Designing a nanobody against a MerR family regulator

The surface this nanobody covers is a mostly helical, largely hydrophobic patch, edged by a loop at the start of the target chain. The target is a MerR family transcriptional regulator from Spirochaetota, possibly just one domain of it. Nothing here is measured: every structure and every effect on binding comes from computational prediction.

Target sequence: MKGYSTGEVETMLDLPASTLRFWEKEVPFLAPRKDVFGRRVYTPLDLCVLSRLKYLALSRKLGLKAACRTMETELMLGDHSMKADIIALRTSLYALVSDLRALRESR

Starting nanobody: QVQLQESGGGLVQPGGSLRLSCAASGDIVSLLITGWYRQSPGKQRELVATIFFDGTRNHVYSVKGRFTISRENAKNAWYLQMNSLKPEDTGVYYCHADTFSEPESWGQGTQVTVSS

The predicted pose of the binder on its target:
Amino acid sequence: MKGYSTGEVETMLDLPASTLRFWEKEVPFLAPRKDVFGRRVYTPLDLCVLSRLKYLALSRKLGLKAACRTMETELMLGDHSMKADIIALRTSLYALVSDLRALRESR
Amino acid sequence: QVQLQESGGGLVQPGGSLRLSCAASGDIVSLLITGWYRQSPGKQRELVATIFFDGTRNHVYSVKGRFTISRENAKNAWYLQMNSLKPEDTGVYYCHADTFSEPESWGQGTQVTVSS
């Protein structure tokens, strides 16, 4: 299964495992899968979510609760105050769907 | 399919500098996570630095202050500026990308040799 281990995420995001576990408990849209041995497997999208949470909660000093509310609004796609970073994620998702449909239909 | 091509490796003296480049081509929708890894002889491939779609960067401790990752989204390219090179930086450097459509793409590697 493609994904990142907790240790790889700690290194890539410079976040301790205790923070990752705490955020999983407190953040409803952060739910990494577990493998057959019960070990967490983070997808690239999970890492992008974690990177955004880190920026909002720690760098912008909003705290986790406000960072979650901000991200929930941005991910729901109806918030005109959405930051360019989350718009890029949304755009990338829609671009992917568009490209796949175009490849099926025009080729 | 996404293809990654490294360039910029070579032989340098300790204290020297190199700049690695990676260019992505193919069916690229979005570069979510891009980075550089390296593999020294007899060791496992290890992370050197990452840069996320939003510009967030992280460098492993052993290269902080000496290496800098950067990214040009318009060109689907990212770079590793390597300063103050040490013999322990010797290895094959691989660029790495996770796109939305194709996770875990790797370049073929470029050799960096720091020899005194």

Residues are numbered sequentially along each chain, not by an antibody scheme. At the start, the binder's F52 in CDR2 lies against target L13, L47, C48 and S51, with binder F53 also on C48. Binder I33 in CDR1 covers target P44 and L47, while the binder's own L47, in the framework, meets target T11 and M12. In CDR3, D98 hydrogen-bonds to target Y4. Every change below is to the binder, and each variant is compared with the baseline, the best design up to that point.

What is the effect of N58→Y/F100→L on predicted binding? Positive. In CDR2, N58 touches target M12 and hydrogen-bonds to the backbone of T11. Tyrosine gives up that bond, but spreads across M12, L13 and S51 and hydrogen-bonds to S51, which seems to suit a greasy patch with a polar edge. In CDR3, F100 rests on target L93, whereas leucine only grazes it. This variant alone cannot apportion the credit, and both changes enter the baseline.

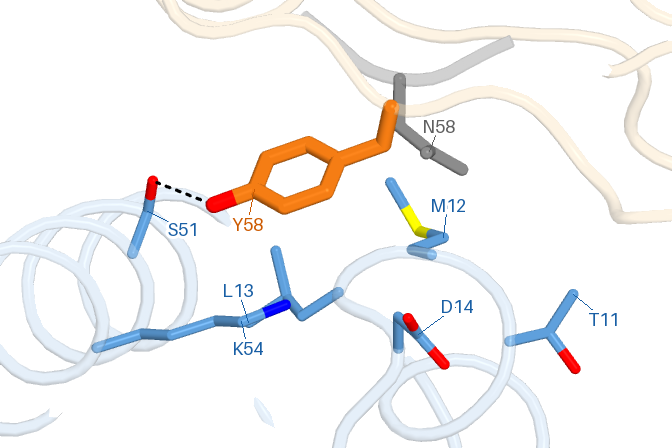
N58→Y near target T11, M12, L13 and S51, with the old side chain gray, the new one orange and target residues blue. These views use one predicted model apiece and draw its polar contacts as dashes; a bond that most other predictions lack is treated as absent in the text.

Would you expect T56→I to destabilise the complex? No, the model has it stabilised. This CDR2 threonine only brushes target S51, while isoleucine settles against Y55, plausibly because an aromatic ring is a good partner for a nonpolar side chain. The binder also shifts, bringing its L32 onto target C48. I56 is carried forward.

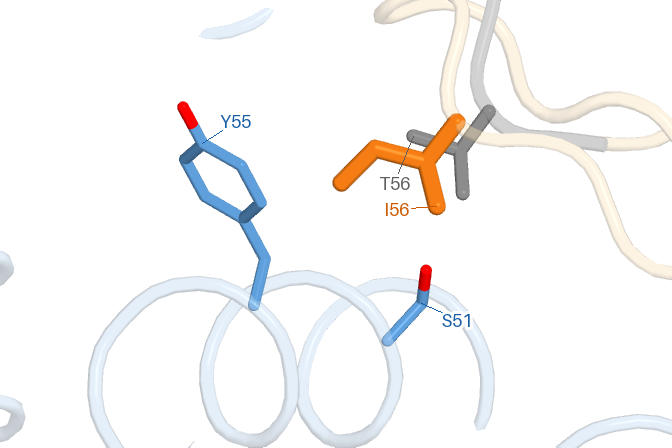
T56→I with target S51 and Y55.

In which direction does Y58→E push predicted binding? Sharply downward. The model can no longer place the binder reliably. A likely reason is that glutamate removes the ring from target M12 and L13 and offers those nonpolar residues a charge instead. Y58 stays.

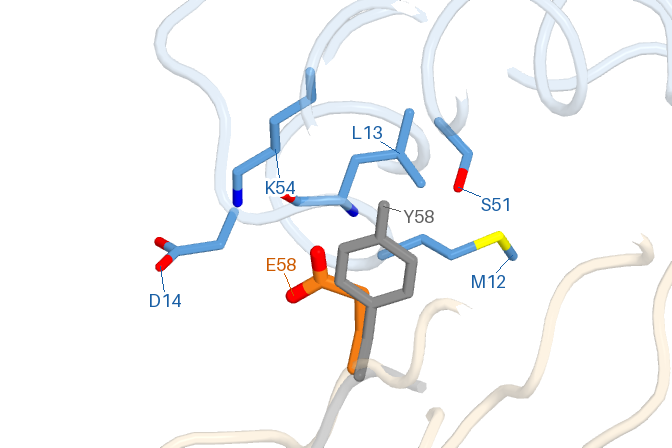
Y58→E laid onto the earlier design's pose, near target M12, L13 and S51.

What does T50→S do to complex formation? It is predicted to leave it about the same. Without its methyl group, this CDR2 residue keeps only a faint touch on target M12. Elsewhere, binder F53 gains target I86 and binder P103 leaves target K2. The methyl appears dispensable, but with nothing gained the baseline keeps T50.

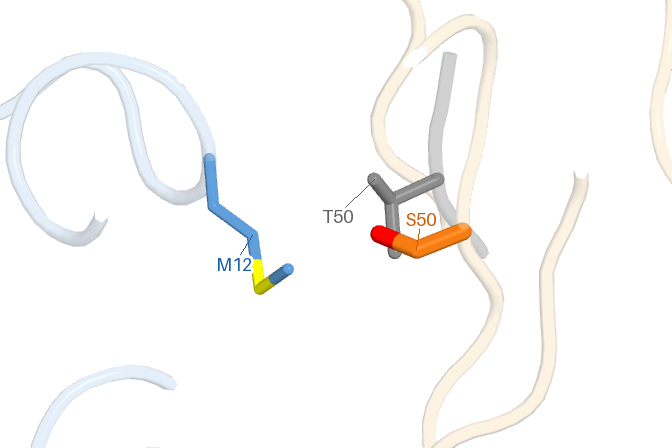
T50→S beside target M12.

How does I28→T/L31→I/F53→I affect predicted binding? Negatively. The two CDR1 positions go from no lasting contact to skimming target Y94. Position 53 gives up target C48 and only just reaches R90, and the binder sits differently. Losing the ring on C48 may be the cost, though the three changes cannot be separated. None is kept.

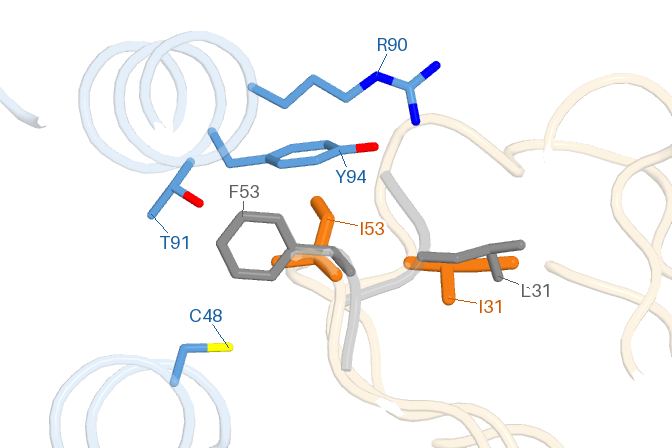
F53→I and L31→I, with the old binder laid onto the new pose, near target C48, R90 and Y94.

Would Y58→N destabilise the complex? Yes, it is likely destabilised. The restored asparagine still reaches target M12, but loses L13 and the hydrogen bond to S51, and binder L32 comes off target C48. This single reversal suggests that tyrosine contributes in its own right to the earlier gain, so it remains.

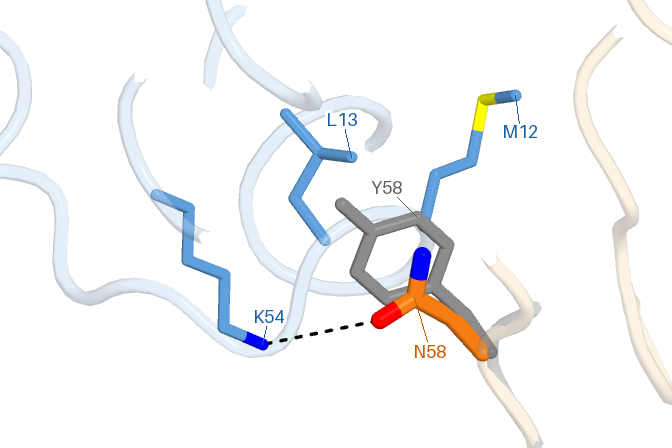
Y58→N, with the old binder laid onto the new pose, near target M12, L13 and K54.

Which way does F52→Y move predicted binding? Steeply down, with no dependable binding arrangement. F52 nestles among target M12, L13, L47, C48 and S51. Tyrosine adds only a hydroxyl, but in such a snug, mostly nonpolar spot that group probably lacks room or a well-placed hydrogen-bond partner. Phenylalanine is retained.

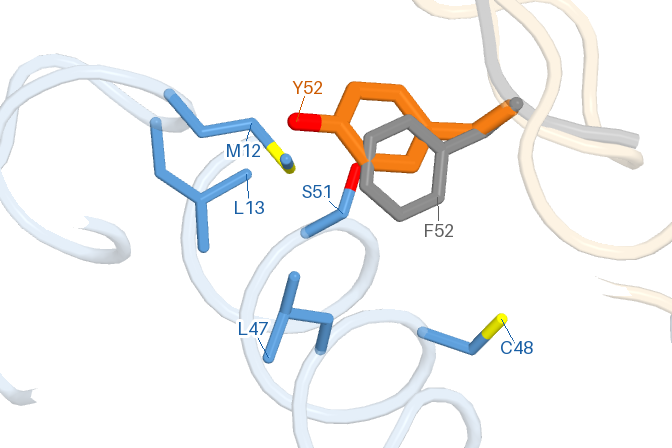
F52→Y laid onto the earlier design's pose, among target M12, L13, L47, C48 and S51.

What outcome would you predict for I33→M/F53→L? Complex formation is predicted to be disfavoured. Methionine keeps isoleucine's contacts with target P44 and L47 and adds Y4 and M12, and binder D54 gains a salt bridge to target R52. Leucine, however, loses C48 and finds no regular partner. That loss, or methionine's greater flexibility, may outweigh the added contacts. The baseline is unchanged.

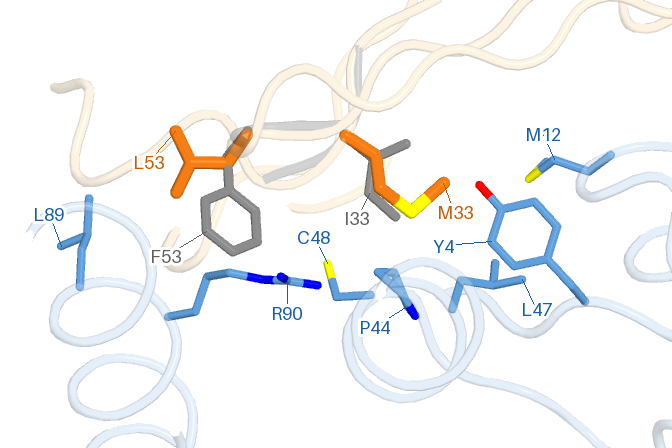
I33→M and F53→L, with the old binder laid onto the new pose, near target Y4, M12, P44, L47 and C48.

What is the effect of F53→Q/D54→E on predicted binding? Strongly negative. Glutamine abandons target C48, and position 54 trades a glancing contact with R52 for one with S51. Binder T50 also leaves target M12, and binder Y58 loses its packing against target S51 while gaining K54. The pair seems to unsettle much of CDR2, and it is dropped.

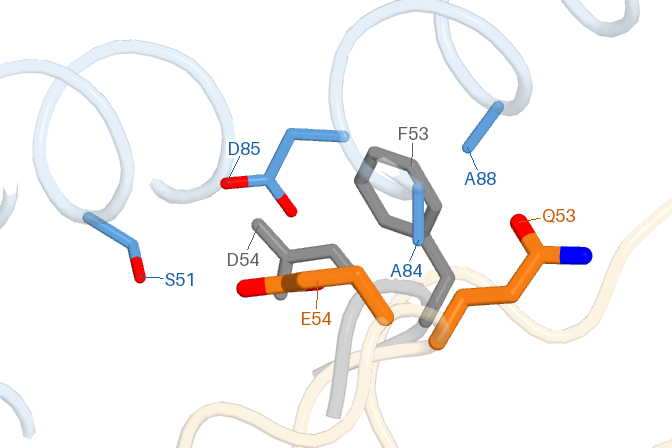
F53→Q and D54→E, with the old binder laid onto the new pose, near target S51, A84, D85 and A88.

Would you expect T50→K/Y58→M to destabilise the complex? Yes, severely in the model, which finds no convincing fit. Lysine puts a long, charged side chain where threonine meets target M12, and methionine cannot supply tyrosine's ring or its hydroxyl for target S51. Either could be responsible, and neither is adopted.

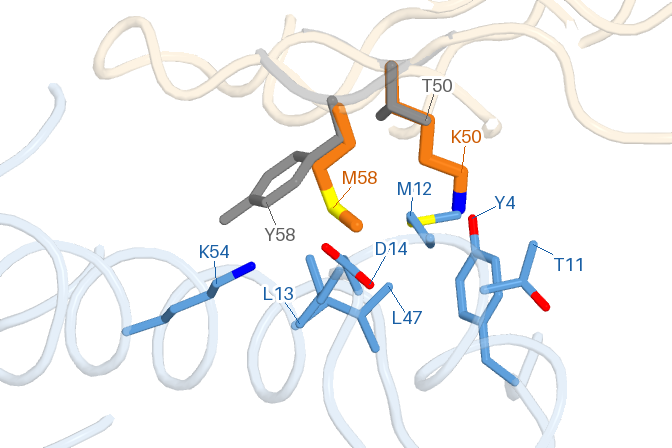
T50→K and Y58→M laid onto the earlier design's pose, near target M12, L13 and K54.

In which direction does Y58→N/E104→D push predicted binding? Downward. Asparagine now hydrogen-bonds to target K54, but gives up M12, L13 and S51. In CDR3, aspartate preserves glutamate's salt bridge to target K2. Since Y58→N alone produces a similar decline, it is the likelier cause. The baseline stands.

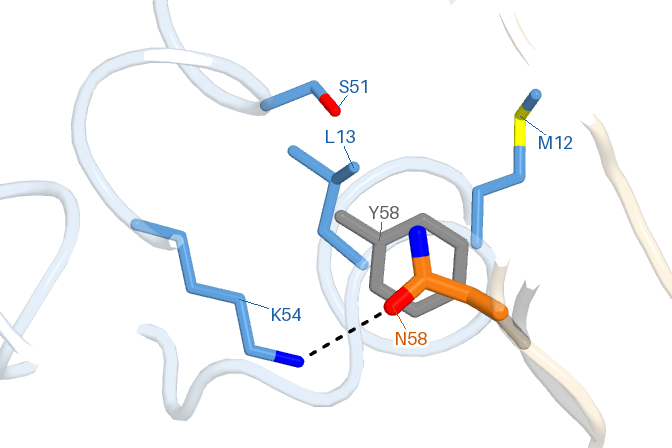
Y58→N near target M12, L13, S51 and K54.

How does complex formation fare with Y58→W? It is predicted to be heavily disfavoured, and the binder's placement becomes uncertain. Tryptophan is aromatic too, but is bulkier and has its hydrogen-bond donor elsewhere, so it probably cannot reproduce tyrosine's fit against target M12, L13 and S51. Tyrosine stays.

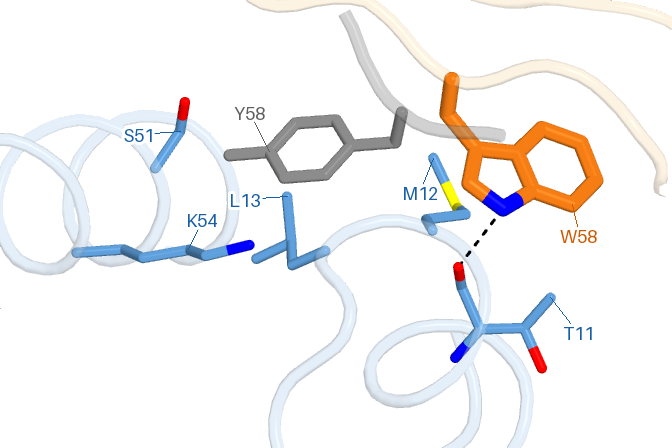
Y58→W near target M12, L13 and S51.

What does F53→W/G55→W/D98→E do to predicted binding? The effect is very negative, leaving no trustworthy model of the complex. The changes enlarge the ring on target C48, add bulk at a CDR2 glycine with no regular target contact, and lengthen the acid that bonds to target Y4. Crowding or loop strain is plausible, but no single change can be blamed. All are discarded.

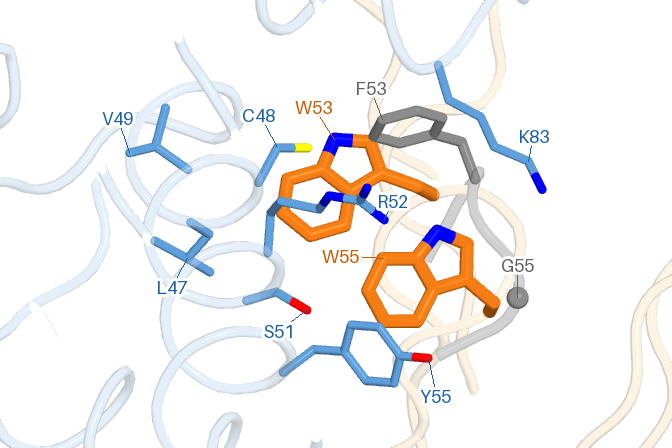
F53→W and G55→W laid onto the earlier design's pose, near target C48, S51, R52 and Y55.

Would T50→Y destabilise the complex? Yes, it is likely destabilised by a wide margin. Tyrosine keeps the contact with target M12 and adds hydrogen bonds to the backbone of M12 and L13. Yet binder Y58 loses its bond to target S51, binder L47 leaves target T11, and binder L32 leaves target L45. The large ring apparently makes its own bonds at its neighbours' expense, so T50 remains.

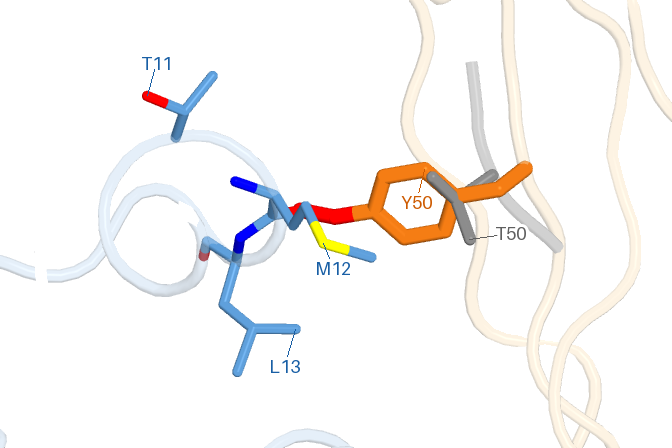
T50→Y beside target T11, M12 and L13.

Where does L100→V/E102→N/P103→T push predicted binding? Upward. In CDR3, E102 has no consistent partner, whereas asparagine lies against target M1 and P44 and forms a backbone-to-backbone hydrogen bond with K2. Position 100 leaves target L45 and only brushes D85, and position 103 lets go of K2. Binder L32 gains target P44, and binder F53 gains M82. The loop may simply sit better as a whole, and all three changes join the baseline with no individual credit.

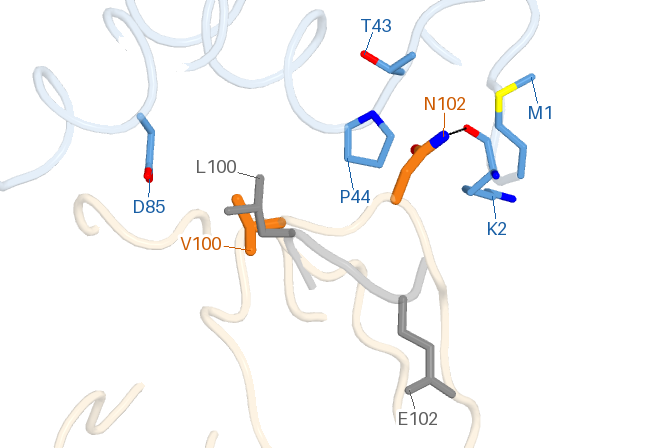
E102→N and L100→V, with the old binder laid onto the new pose, near target M1, K2, P44 and D85.

What would you predict for Y58→F/D98→N? Complex formation is predicted to be strongly disfavoured, with no reliable docking. Phenylalanine lacks the hydroxyl that bonds to target S51, and asparagine removes the charge from the residue that bonds to target Y4. Disturbing both polar anchors may be too much, though their shares are unknown. Y58 and D98 are kept.

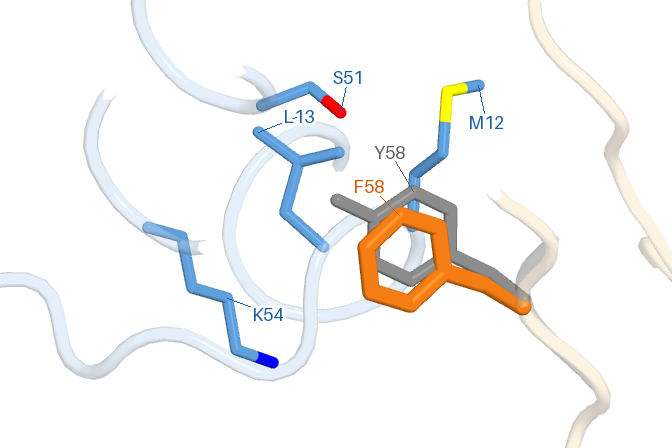
Y58→F laid onto the earlier design's pose, near target M12, L13 and S51.

What is the effect of Y58→L on predicted binding? Strongly negative. Leucine still meets target L13, but loses both the packing and the hydrogen bond at S51. Hydrophobicity alone seems insufficient here, although the contacts do not explain why leucine costs more than asparagine. The change is rejected.

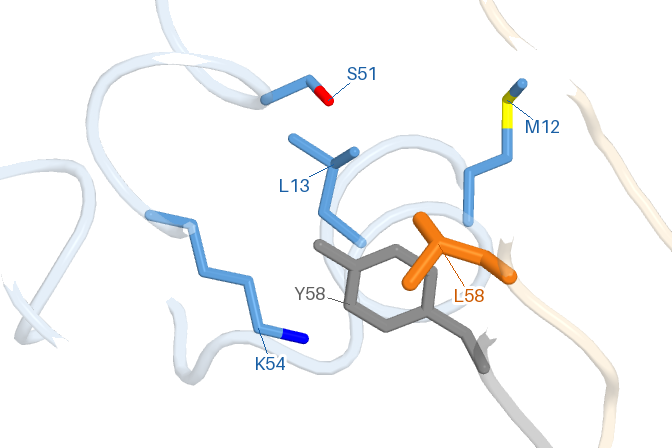
Y58→L near target M12, L13 and S51.

Would you expect T50→L/F53→L to destabilise the complex? Yes, it is likely much destabilised, and the model settles on no clear arrangement. Leucine adds bulk beside target M12 at position 50 and removes the ring from target C48 and M82 at position 53. Either or both may matter, and the baseline holds.

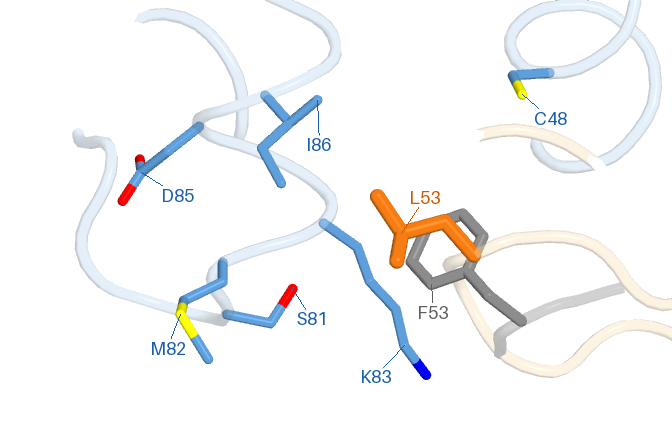
F53→L near target C48, M82 and I86.

The best design overall carries T56→I/N58→Y/F100→V/E102→N/P103→T. It is predicted to bind far better than the start, with a confidently modelled interface.

Final nanobody: QVQLQESGGGLVQPGGSLRLSCAASGDIVSLLITGWYRQSPGKQRELVATIFFDGIRYHVYSVKGRFTISRENAKNAWYLQMNSLKPEDTGVYYCHADTVSNTESWGQGTQVTVSS

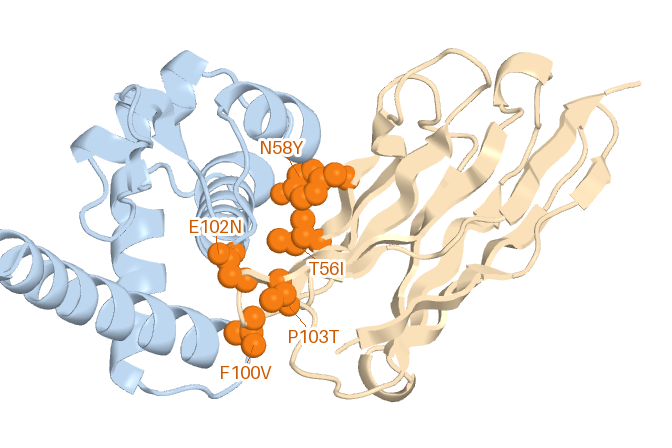
The final complex, with the target pale blue, the binder pale orange and side chains that differ from the start as orange spheres.

For this target, the predictions favour a closely fitted hydrophobic face led by the binder's CDR2. They favour phenylalanine at 52, against target L13, L47, C48 and S51, and tyrosine at 58, pairing a ring on target L13 with a hydrogen bond to S51. Isoleucine suits 56, against target Y55, and a small residue suits 50, beside target M12. Phenylalanine at 53 looks worth keeping, though it is only ever replaced alongside other changes. Binder L32 and I33 extend the nonpolar cover around target P44, and binder L47 covers target T11 and M12.

Near the start of the target chain, the predictions favour polar partners from CDR3: D98 for target Y4, N102 with its backbone bond to target K2, and an acid at 104 for K2's charge. They argue against bulk at 50, a hydroxyl on the ring at 52, every tested substitute for Y58, and new contacts that displace existing ones.